Shaping a minibinder against an ArsR/SmtB family transcription factor

The target is an ArsR/SmtB family transcription factor from Nonomuraea: MPPGTDDCSGSVPGSPLPAQLAIDMARQLRVLADPVRLRLVSILLSRGSAGVYELTDAFDAKEPMISHHLRVLRDAGLVDCERVGVRSSYSVTLAGAQLFPYVTQLFDVP

The starting design is a 90-residue minibinder: NKPLTPGQRPALLTLIYVLDWIGDSAAEGVLEGPATRAQLEKAARIIQKPIDDLEQIEEETKGDPKVSGLAKKKKKKLEKQLKKVLKKLQ

Predicted structure:
């Protein structure tokens, strides 16, 4: 249950953005306000899924940096991780897949 | 089918409320006073997208009845508002 919001707050005619919803939205947007995390989500959507080492190849970066950003995305519910054999495979969640196009459409990204 | 992770559930709940707010604000903007045909047509397009997204959430989260039920409730509310916009457009 989102703190400080309910159906009545979201239903009031002409109401501005409720304060608690703004807090929750800002928290999610801050997760995507990073060029590495934007690119990680874009790459995962394009490929369907990928492991950490595949993602490090796409960046000129070391594994701990990529793993850090994936952890931030996973903790926010925008990507998920499954084990495939001895390795982890990352993919975009429903929330991430719906949120990301709203963000990219602001910049008319194809 | 698959249970939502601790990160996914709050993200989807936040998204449901955002979609509801987007649709509700667009509807209120044209229903509370005079609106041109162009304004009504734009509002209908803006409201339809959250409805479609809420439907997808409802369908893909059937394993979590509280999330799926909330998405359905918000979708139905926005569908009623869309009907009012379309009636004003007629």

The site is mostly helical. The binder's first helix lies across target Leu17, Leu21, Met25 and Gln28, and joins the second helix in covering the target's stretch from Leu94 to Tyr102. All structures and effects described here come from computation, with no experiment behind them. Each variant is made from the working design, the best so far, and compared with it.

The first variant changes binder leucine 13 to phenylalanine, leucine 19 to histidine and tryptophan 21 to tyrosine. Leu13 has no lasting target contact, Leu19 rests on target Tyr102, and Trp21 lies against target Leu17 and Leu21. Predicted binding is stronger, and this becomes the working design. His19 keeps the Tyr102 contact and hydrogen bonds to target Gln98. Tyr21 bonds to the target backbone at Ser15 and Leu17 and extends its packing to Pro16 and Pro18. Rings that both pack and hydrogen bond probably suit these spots, though no substitution can be credited alone.

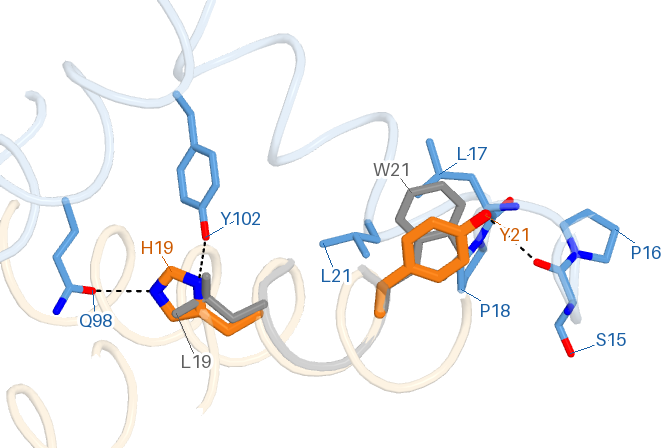
Binder tryptophan 21 to tyrosine and leucine 19 to histidine, old side chains gray and new orange, with target residues including Leu17, Gln98 and Tyr102 in blue. In every panel, a dashed line is a polar contact in that particular model; some don't hold up in repeat predictions, and the text doesn't count them.

Next, threonine 14 goes to serine and tyrosine 21 to methionine. Thr14 touches target Asp24 and Gln28, while Tyr21 holds the loop around target Leu17. The predicted effect is strongly negative. Ser14 only grazes the target, and Met21 keeps just Leu17. Methionine has no hydroxyl for the backbone bonds and serine lacks threonine's methyl group, so both may contribute.

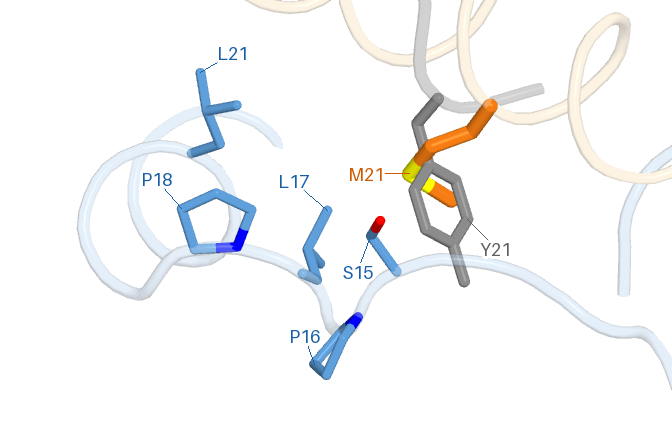
Binder tyrosine 21 to methionine, beside target Ser15 through Pro18 and Leu21.

Glutamine 8 to tyrosine is paired with lysine 49 to methionine. Gln8 sits against target Gly77 and Thr93, and Lys49 brushes target Tyr102. The pair scores far below the working design. The binder cannot be placed reliably, so there are no new contacts to explain why.

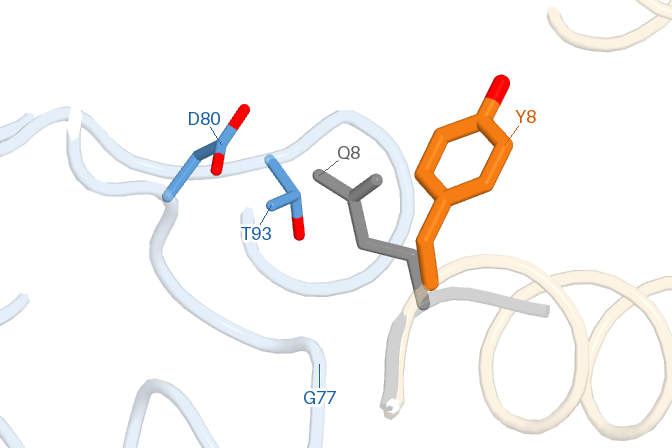
Binder glutamine 8 to tyrosine, near target Gly77, Asp80 and Thr93.

Another variant takes tyrosine 17 to valine and aspartate 53 to tyrosine. Tyr17 leans on target Leu21, while Asp53 meets target Gln98 through packing and a backbone hydrogen bond. The calculation heavily disfavors it. Those contacts all survive, and Tyr53 even reaches target Tyr102, leaving the drop unexplained.

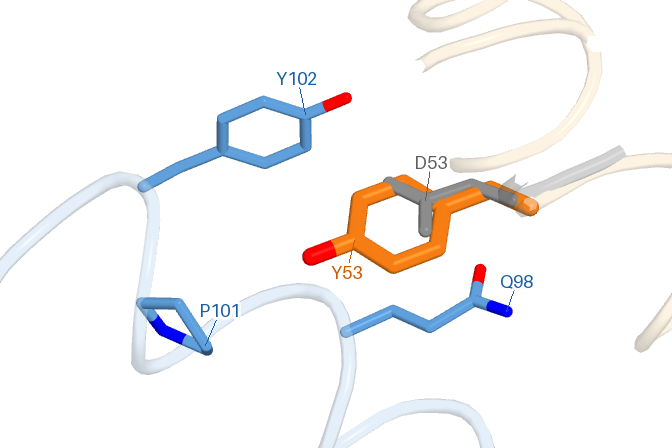
Binder aspartate 53 to tyrosine, with target Gln98, Pro101 and Tyr102.

Leucine 12 to lysine, tyrosine 21 to valine and lysine 49 to asparagine come together. Leu12 covers target Leu94 and Ala95, Tyr21 bonds to the target loop, and Lys49 skims target Tyr102. Predicted binding is much weaker, with no dependable arrangement of the complex. Putting a charge on a nonpolar patch and removing the tyrosine ring are both plausible causes.

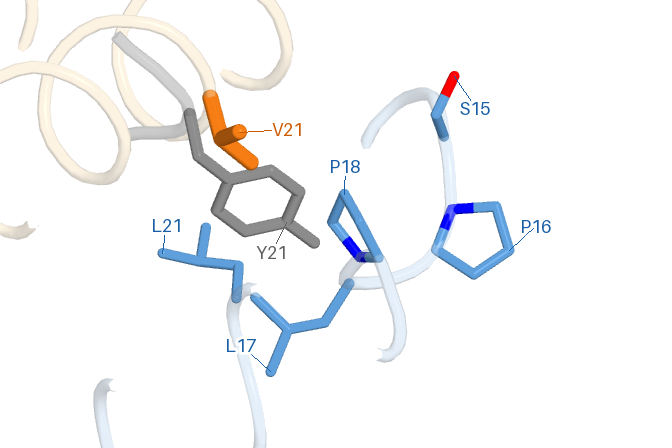
Binder tyrosine 21 to valine, laid onto the earlier design's pose beside target Ser15 through Pro18 and Leu21.

The next substitutions are lysine 2 to alanine, leucine 12 to alanine and threonine 14 to valine. Lys2 forms salt bridges with target Asp80 and Glu82, Leu12 meets target Leu94 and Ala95, and Thr14 meets target Asp24 and Gln28. The set is predicted to be severely damaging, and the binder's position becomes uncertain. A charge, a hydrophobic side chain and a hydroxyl disappear at once, and any could matter.

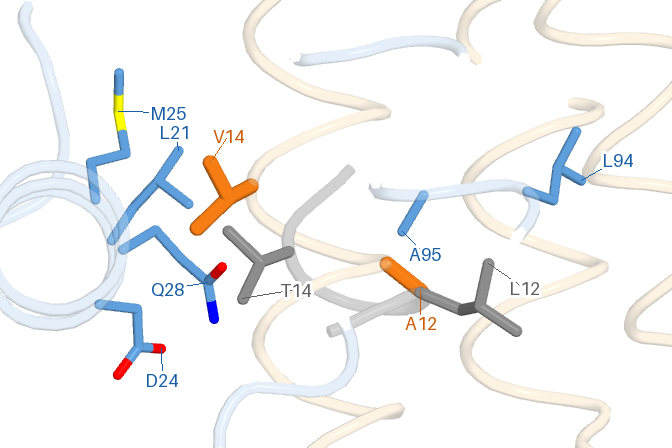
Binder threonine 14 to valine and leucine 12 to alanine, with target Asp24, Gln28, Leu94 and Ala95.

Glutamine 8 to aspartate joins leucine 12 to phenylalanine and aspartate 53 to valine. On the target, the old residues touch Gly77 and Thr93, Leu94 and Ala95, and Gln98, respectively. This variant scores far lower and yields no trustworthy model of the complex. Asp8 might be repelled by nearby target Asp80, or Phe12 might fit poorly, but both ideas are conjecture.

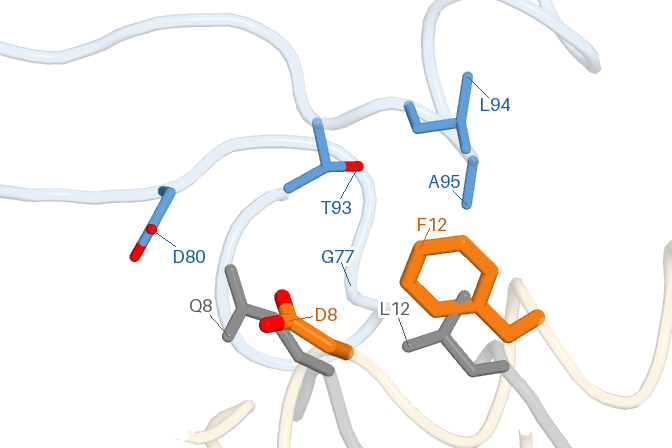
Binder glutamine 8 to aspartate and leucine 12 to phenylalanine, near target Gly77, Asp80 and Thr93 through Ala95.

Farther along the first helix, isoleucine 22 goes to arginine, serine 25 to aspartate and glutamate 28 to tyrosine. Ile22 rests on target Tyr102, while the other two skim the target loop from Pro13 to Ser15. The predicted effect is negative. Arg22 hydrogen bonds to Tyr102 and Tyr28 lies on target Val12 and Pro13, but binder Tyr17 loses target Leu21. The new charges at 22 and 25 may cost more than the added contacts return.

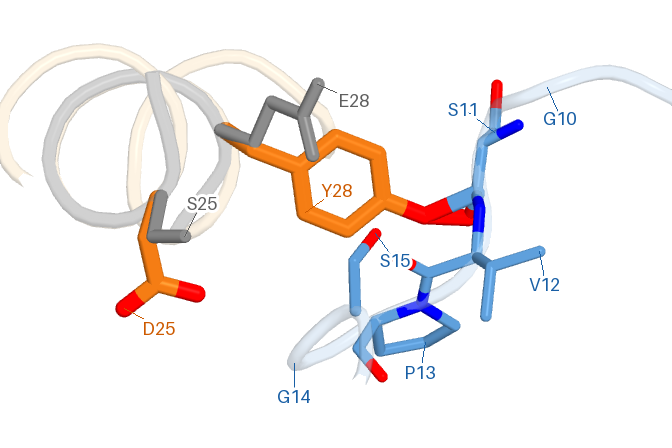
Binder glutamate 28 to tyrosine and serine 25 to aspartate, along target Gly10 through Ser15.

Glutamate 28 to tyrosine is also tried with glutamine 56 to leucine. Glu28 hardly reaches target Gly14 and Ser15, while Gln56 touches target Leu94 and hydrogen bonds to Gln98. The pair is predicted to be tolerated, with essentially no change, and is not kept. Tyr28 covers target Val12 through Gly14, Leu56 keeps only Leu94, and binder Lys2 loses its bridge to target Glu82. These changes may cancel, or simply matter little.

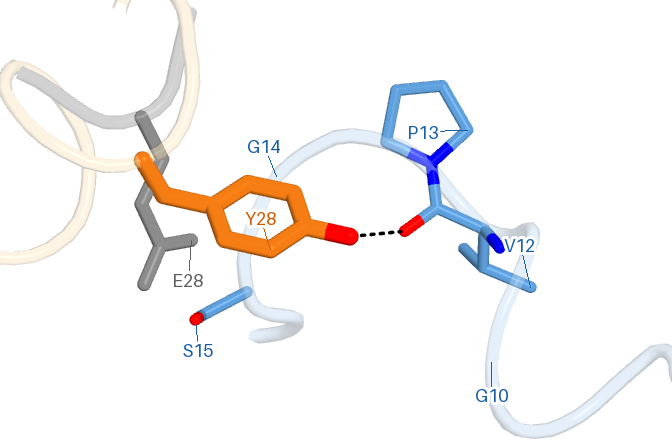
Binder glutamate 28 to tyrosine, beside target Val12 through Ser15.

A further variant changes glutamine 56 to valine, glycine 63 to asparagine and serine 68 to histidine. Only Gln56 has steady target partners, Leu94 and Gln98. The variant scores above the working design and replaces it. Val56 stays on Leu94 without the Gln98 bond, which therefore seems dispensable, and Asn63 and His68 remain off the interface. The contacts do not account for the gain.

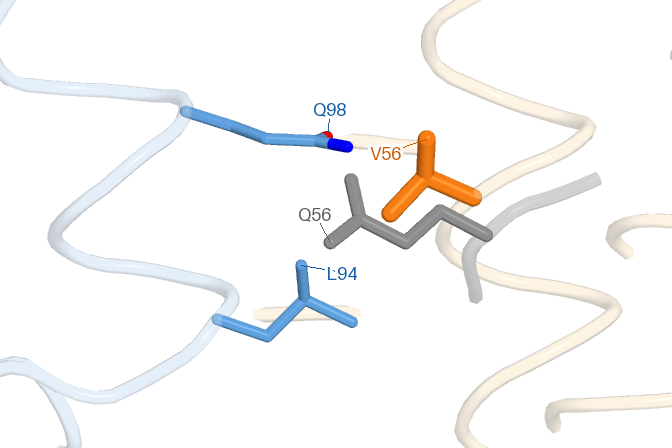
Binder glutamine 56 to valine, with target Leu94 and Gln98.

Histidine 19 to leucine comes with glycine 33 to arginine and valine 56 to glutamate. His19 now hydrogen bonds to both Gln98 and Tyr102 of the target, Gly33 has no stable contact, and Val56 touches target Leu94. Predicted binding is far weaker. Leu19 still meets Tyr102 but makes neither bond, and the first helix loses contacts with target Gln28 and Leu99. Binder Glu56 and Asp53 bond to Gln98 and Tyr102 instead, apparently without making up the loss.

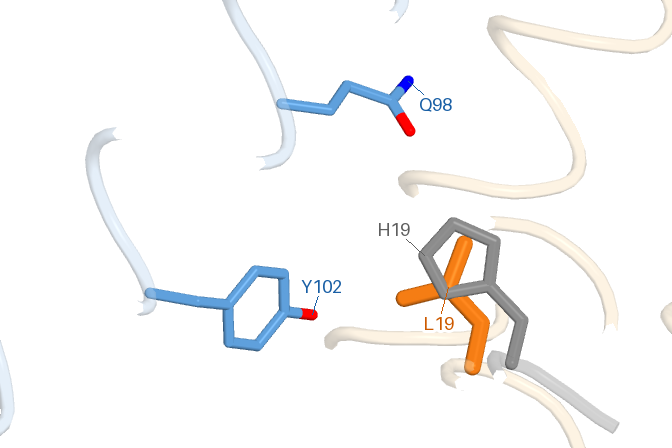
Binder histidine 19 to leucine, facing target Gln98 and Tyr102.

Glycine 7 to alanine and tyrosine 17 to alanine are then combined with histidine 19 to leucine. Gly7 grazes target Asp75 through Gly77, Tyr17 touches target Leu21, and His19 links target Gln98 and Tyr102. The calculation strongly disfavors the combination. Ala7 settles against Asp75, but Ala17 scarcely reaches Leu21, the histidine's bonds vanish, and binder Leu15 and Ile22 lose their packing. The first helix probably sits less snugly.

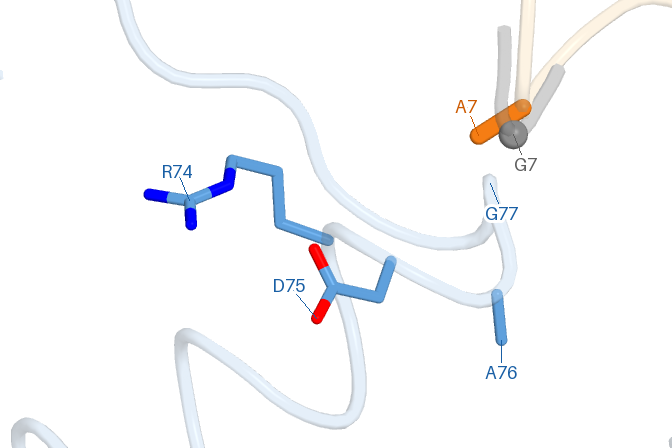
Binder glycine 7 to alanine, next to target Arg74 through Gly77.

Next come lysine 2 to tyrosine, leucine 15 to histidine and aspartate 53 to glutamate. Lys2 pairs with target Asp80, Leu15 lies on target Ala95 and Leu99, and Asp53 engages target Gln98. The predicted effect is large and negative. His15 bonds to target Gln28 and Glu53 to Gln98, but the salt bridge is gone, and binder Tyr21 and Ile22 lose target Leu21 and Tyr102, respectively. A polar ring may be awkward in the largely nonpolar space at position 15.

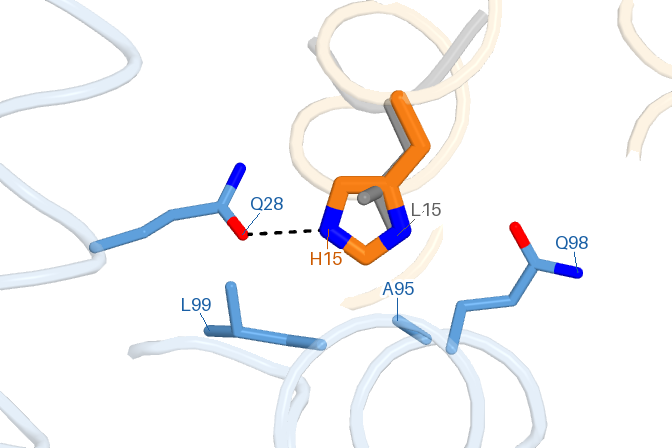
Binder leucine 15 to histidine, among target Gln28, Ala95, Gln98 and Leu99.

Leucine 15 to alanine is paired with valine 18 to methionine, one helical turn away. Leu15 contacts target Ala95 and Leu99, and Val18 contacts target Met25. The pair is predicted to be advantageous and is carried forward. Ala15 still touches Leu99, while Met18 spans target Leu21 and Tyr102, although the binder gives up contacts with target Gln28 and some packing against Gln98. The smaller residue may make room for its longer, flexible neighbor.

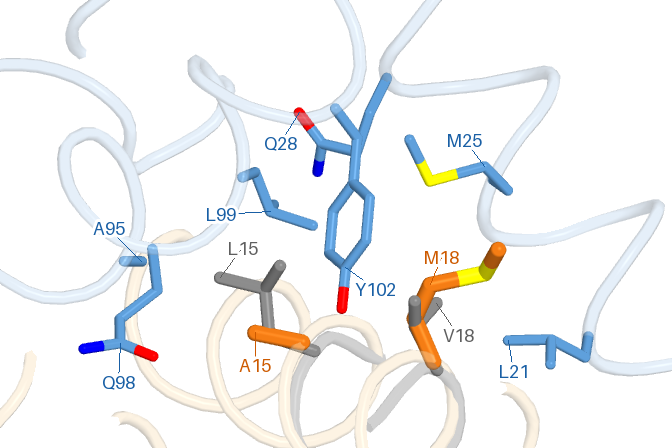
Binder leucine 15 to alanine and valine 18 to methionine, with target Leu21, Met25, Leu99 and Tyr102.

Isoleucine 22 to methionine accompanies glutamate 32 to serine and proline 50 to leucine. Ile22 lies against target Tyr102, and the other two have no persistent contact. The calculation favors this variant, making it the working design. Met22 keeps Tyr102, Leu50 lightly touches the same ring, and Ser32 stays clear. A better fit around Tyr102 could be responsible, as could a steadier second helix without proline.

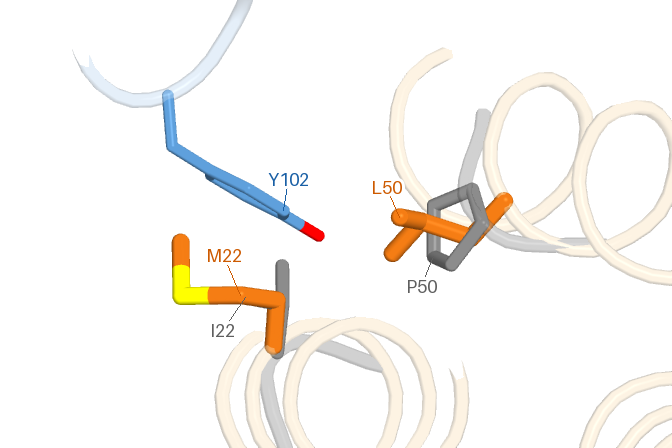
Binder isoleucine 22 to methionine and proline 50 to leucine, around target Tyr102.

On this background, glycine 7 goes to alanine and histidine 19 to leucine. Gly7 skims target Asp75 through Gly77, and His19 bonds to target Gln98 and Tyr102. The result scores far below the working design. Ala7 meets Asp75, Leu19 makes neither bond, binder Met18 trades target Leu21 for Leu99, and binder Asp53 loses its backbone bond to Gln98. The missing histidine is a likely cause, though Ala7 may also nudge the helix.

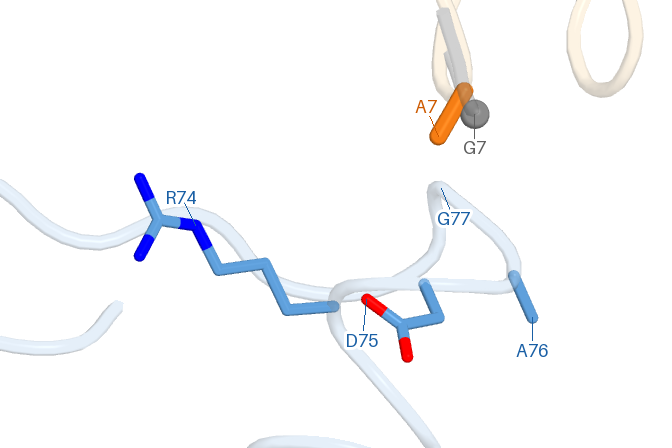
Binder glycine 7 to alanine, beside target Arg74, Asp75, Ala76 and Gly77.

Histidine 19 to valine is tried with glutamate 28 to alanine and glutamate 60 to aspartate. His19 bridges target Gln98 and Tyr102, Glu28 brushes target Gly14, and Glu60 rests on target Leu94. Predicted binding is much weaker. Asp60 keeps Leu94 and Ala28 remains peripheral, but Val19 hardly reaches Tyr102, and binder Met18 again leaves target Leu21. This too suggests that the histidine matters.

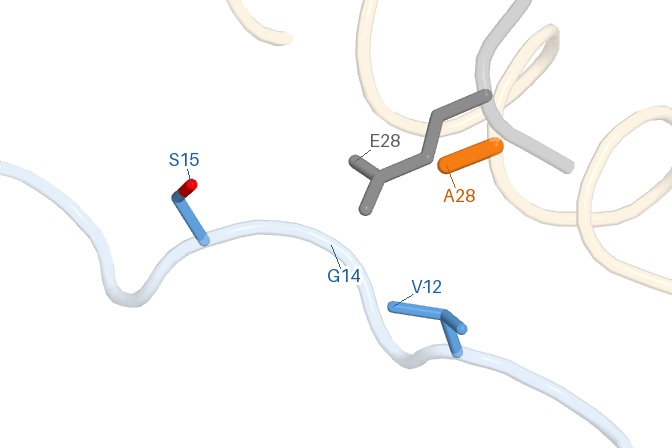
Binder glutamate 28 to alanine, near target Val12, Gly14 and Ser15.

The best design carries Phe13, Ala15, Met18, His19, Tyr21, Met22, Ser32, Leu50, Val56, Asn63 and His68. It scores far above the start, with a confidently predicted interface. Its sequence is: NKPLTPGQRPALFTAIYMHDYMGDSAAEGVLSGPATRAQLEKAARIIQKLIDDLEVIEEETKNDPKVHGLAKKKKKKLEKQLKKVLKKLQ

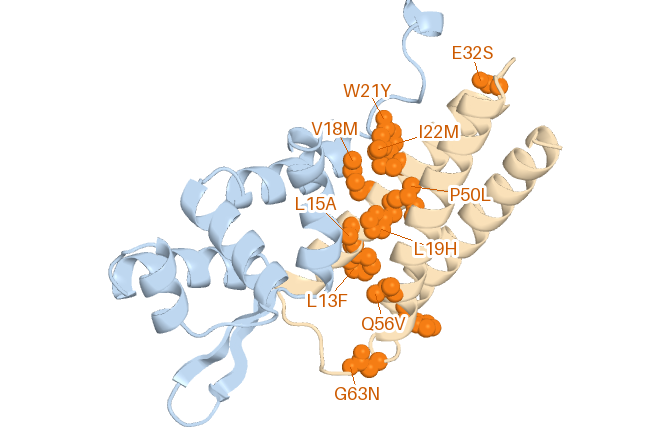
The final complex, target pale blue and binder pale orange, with side chains that differ from the start as orange spheres.

Against this target, the predictions favor a binder whose first helix carries two rings that both pack and hydrogen bond: histidine at 19 for target Gln98 and Tyr102, and tyrosine at 21 for the target loop from Ser15 to Pro18. Around them they favor nonpolar side chains, with a small alanine at 15 against target Leu99, methionine at 18 between target Leu21 and Tyr102, and methionine at 22 on Tyr102. Because the substitutions come in groups, each individual preference is an inference.

The predictions also favor keeping the binder's polar Gln8 by target Gly77, Asp80 and Thr93, its hydrophobic Leu12 on target Leu94 and Ala95, and its Thr14 against target Asp24 and Met25. From the second helix, binder Asp53, Ile57 and Glu60 add support at target Gln98 and Leu94. Variants that replace His19 or Tyr21 with aliphatic residues, shrink Tyr17, alter positions 8, 12, 14 or 53, or put histidine at 15 or arginine at 22 are all disfavored, and extra packing at target Val12 and Pro13 brings no evident predicted gain.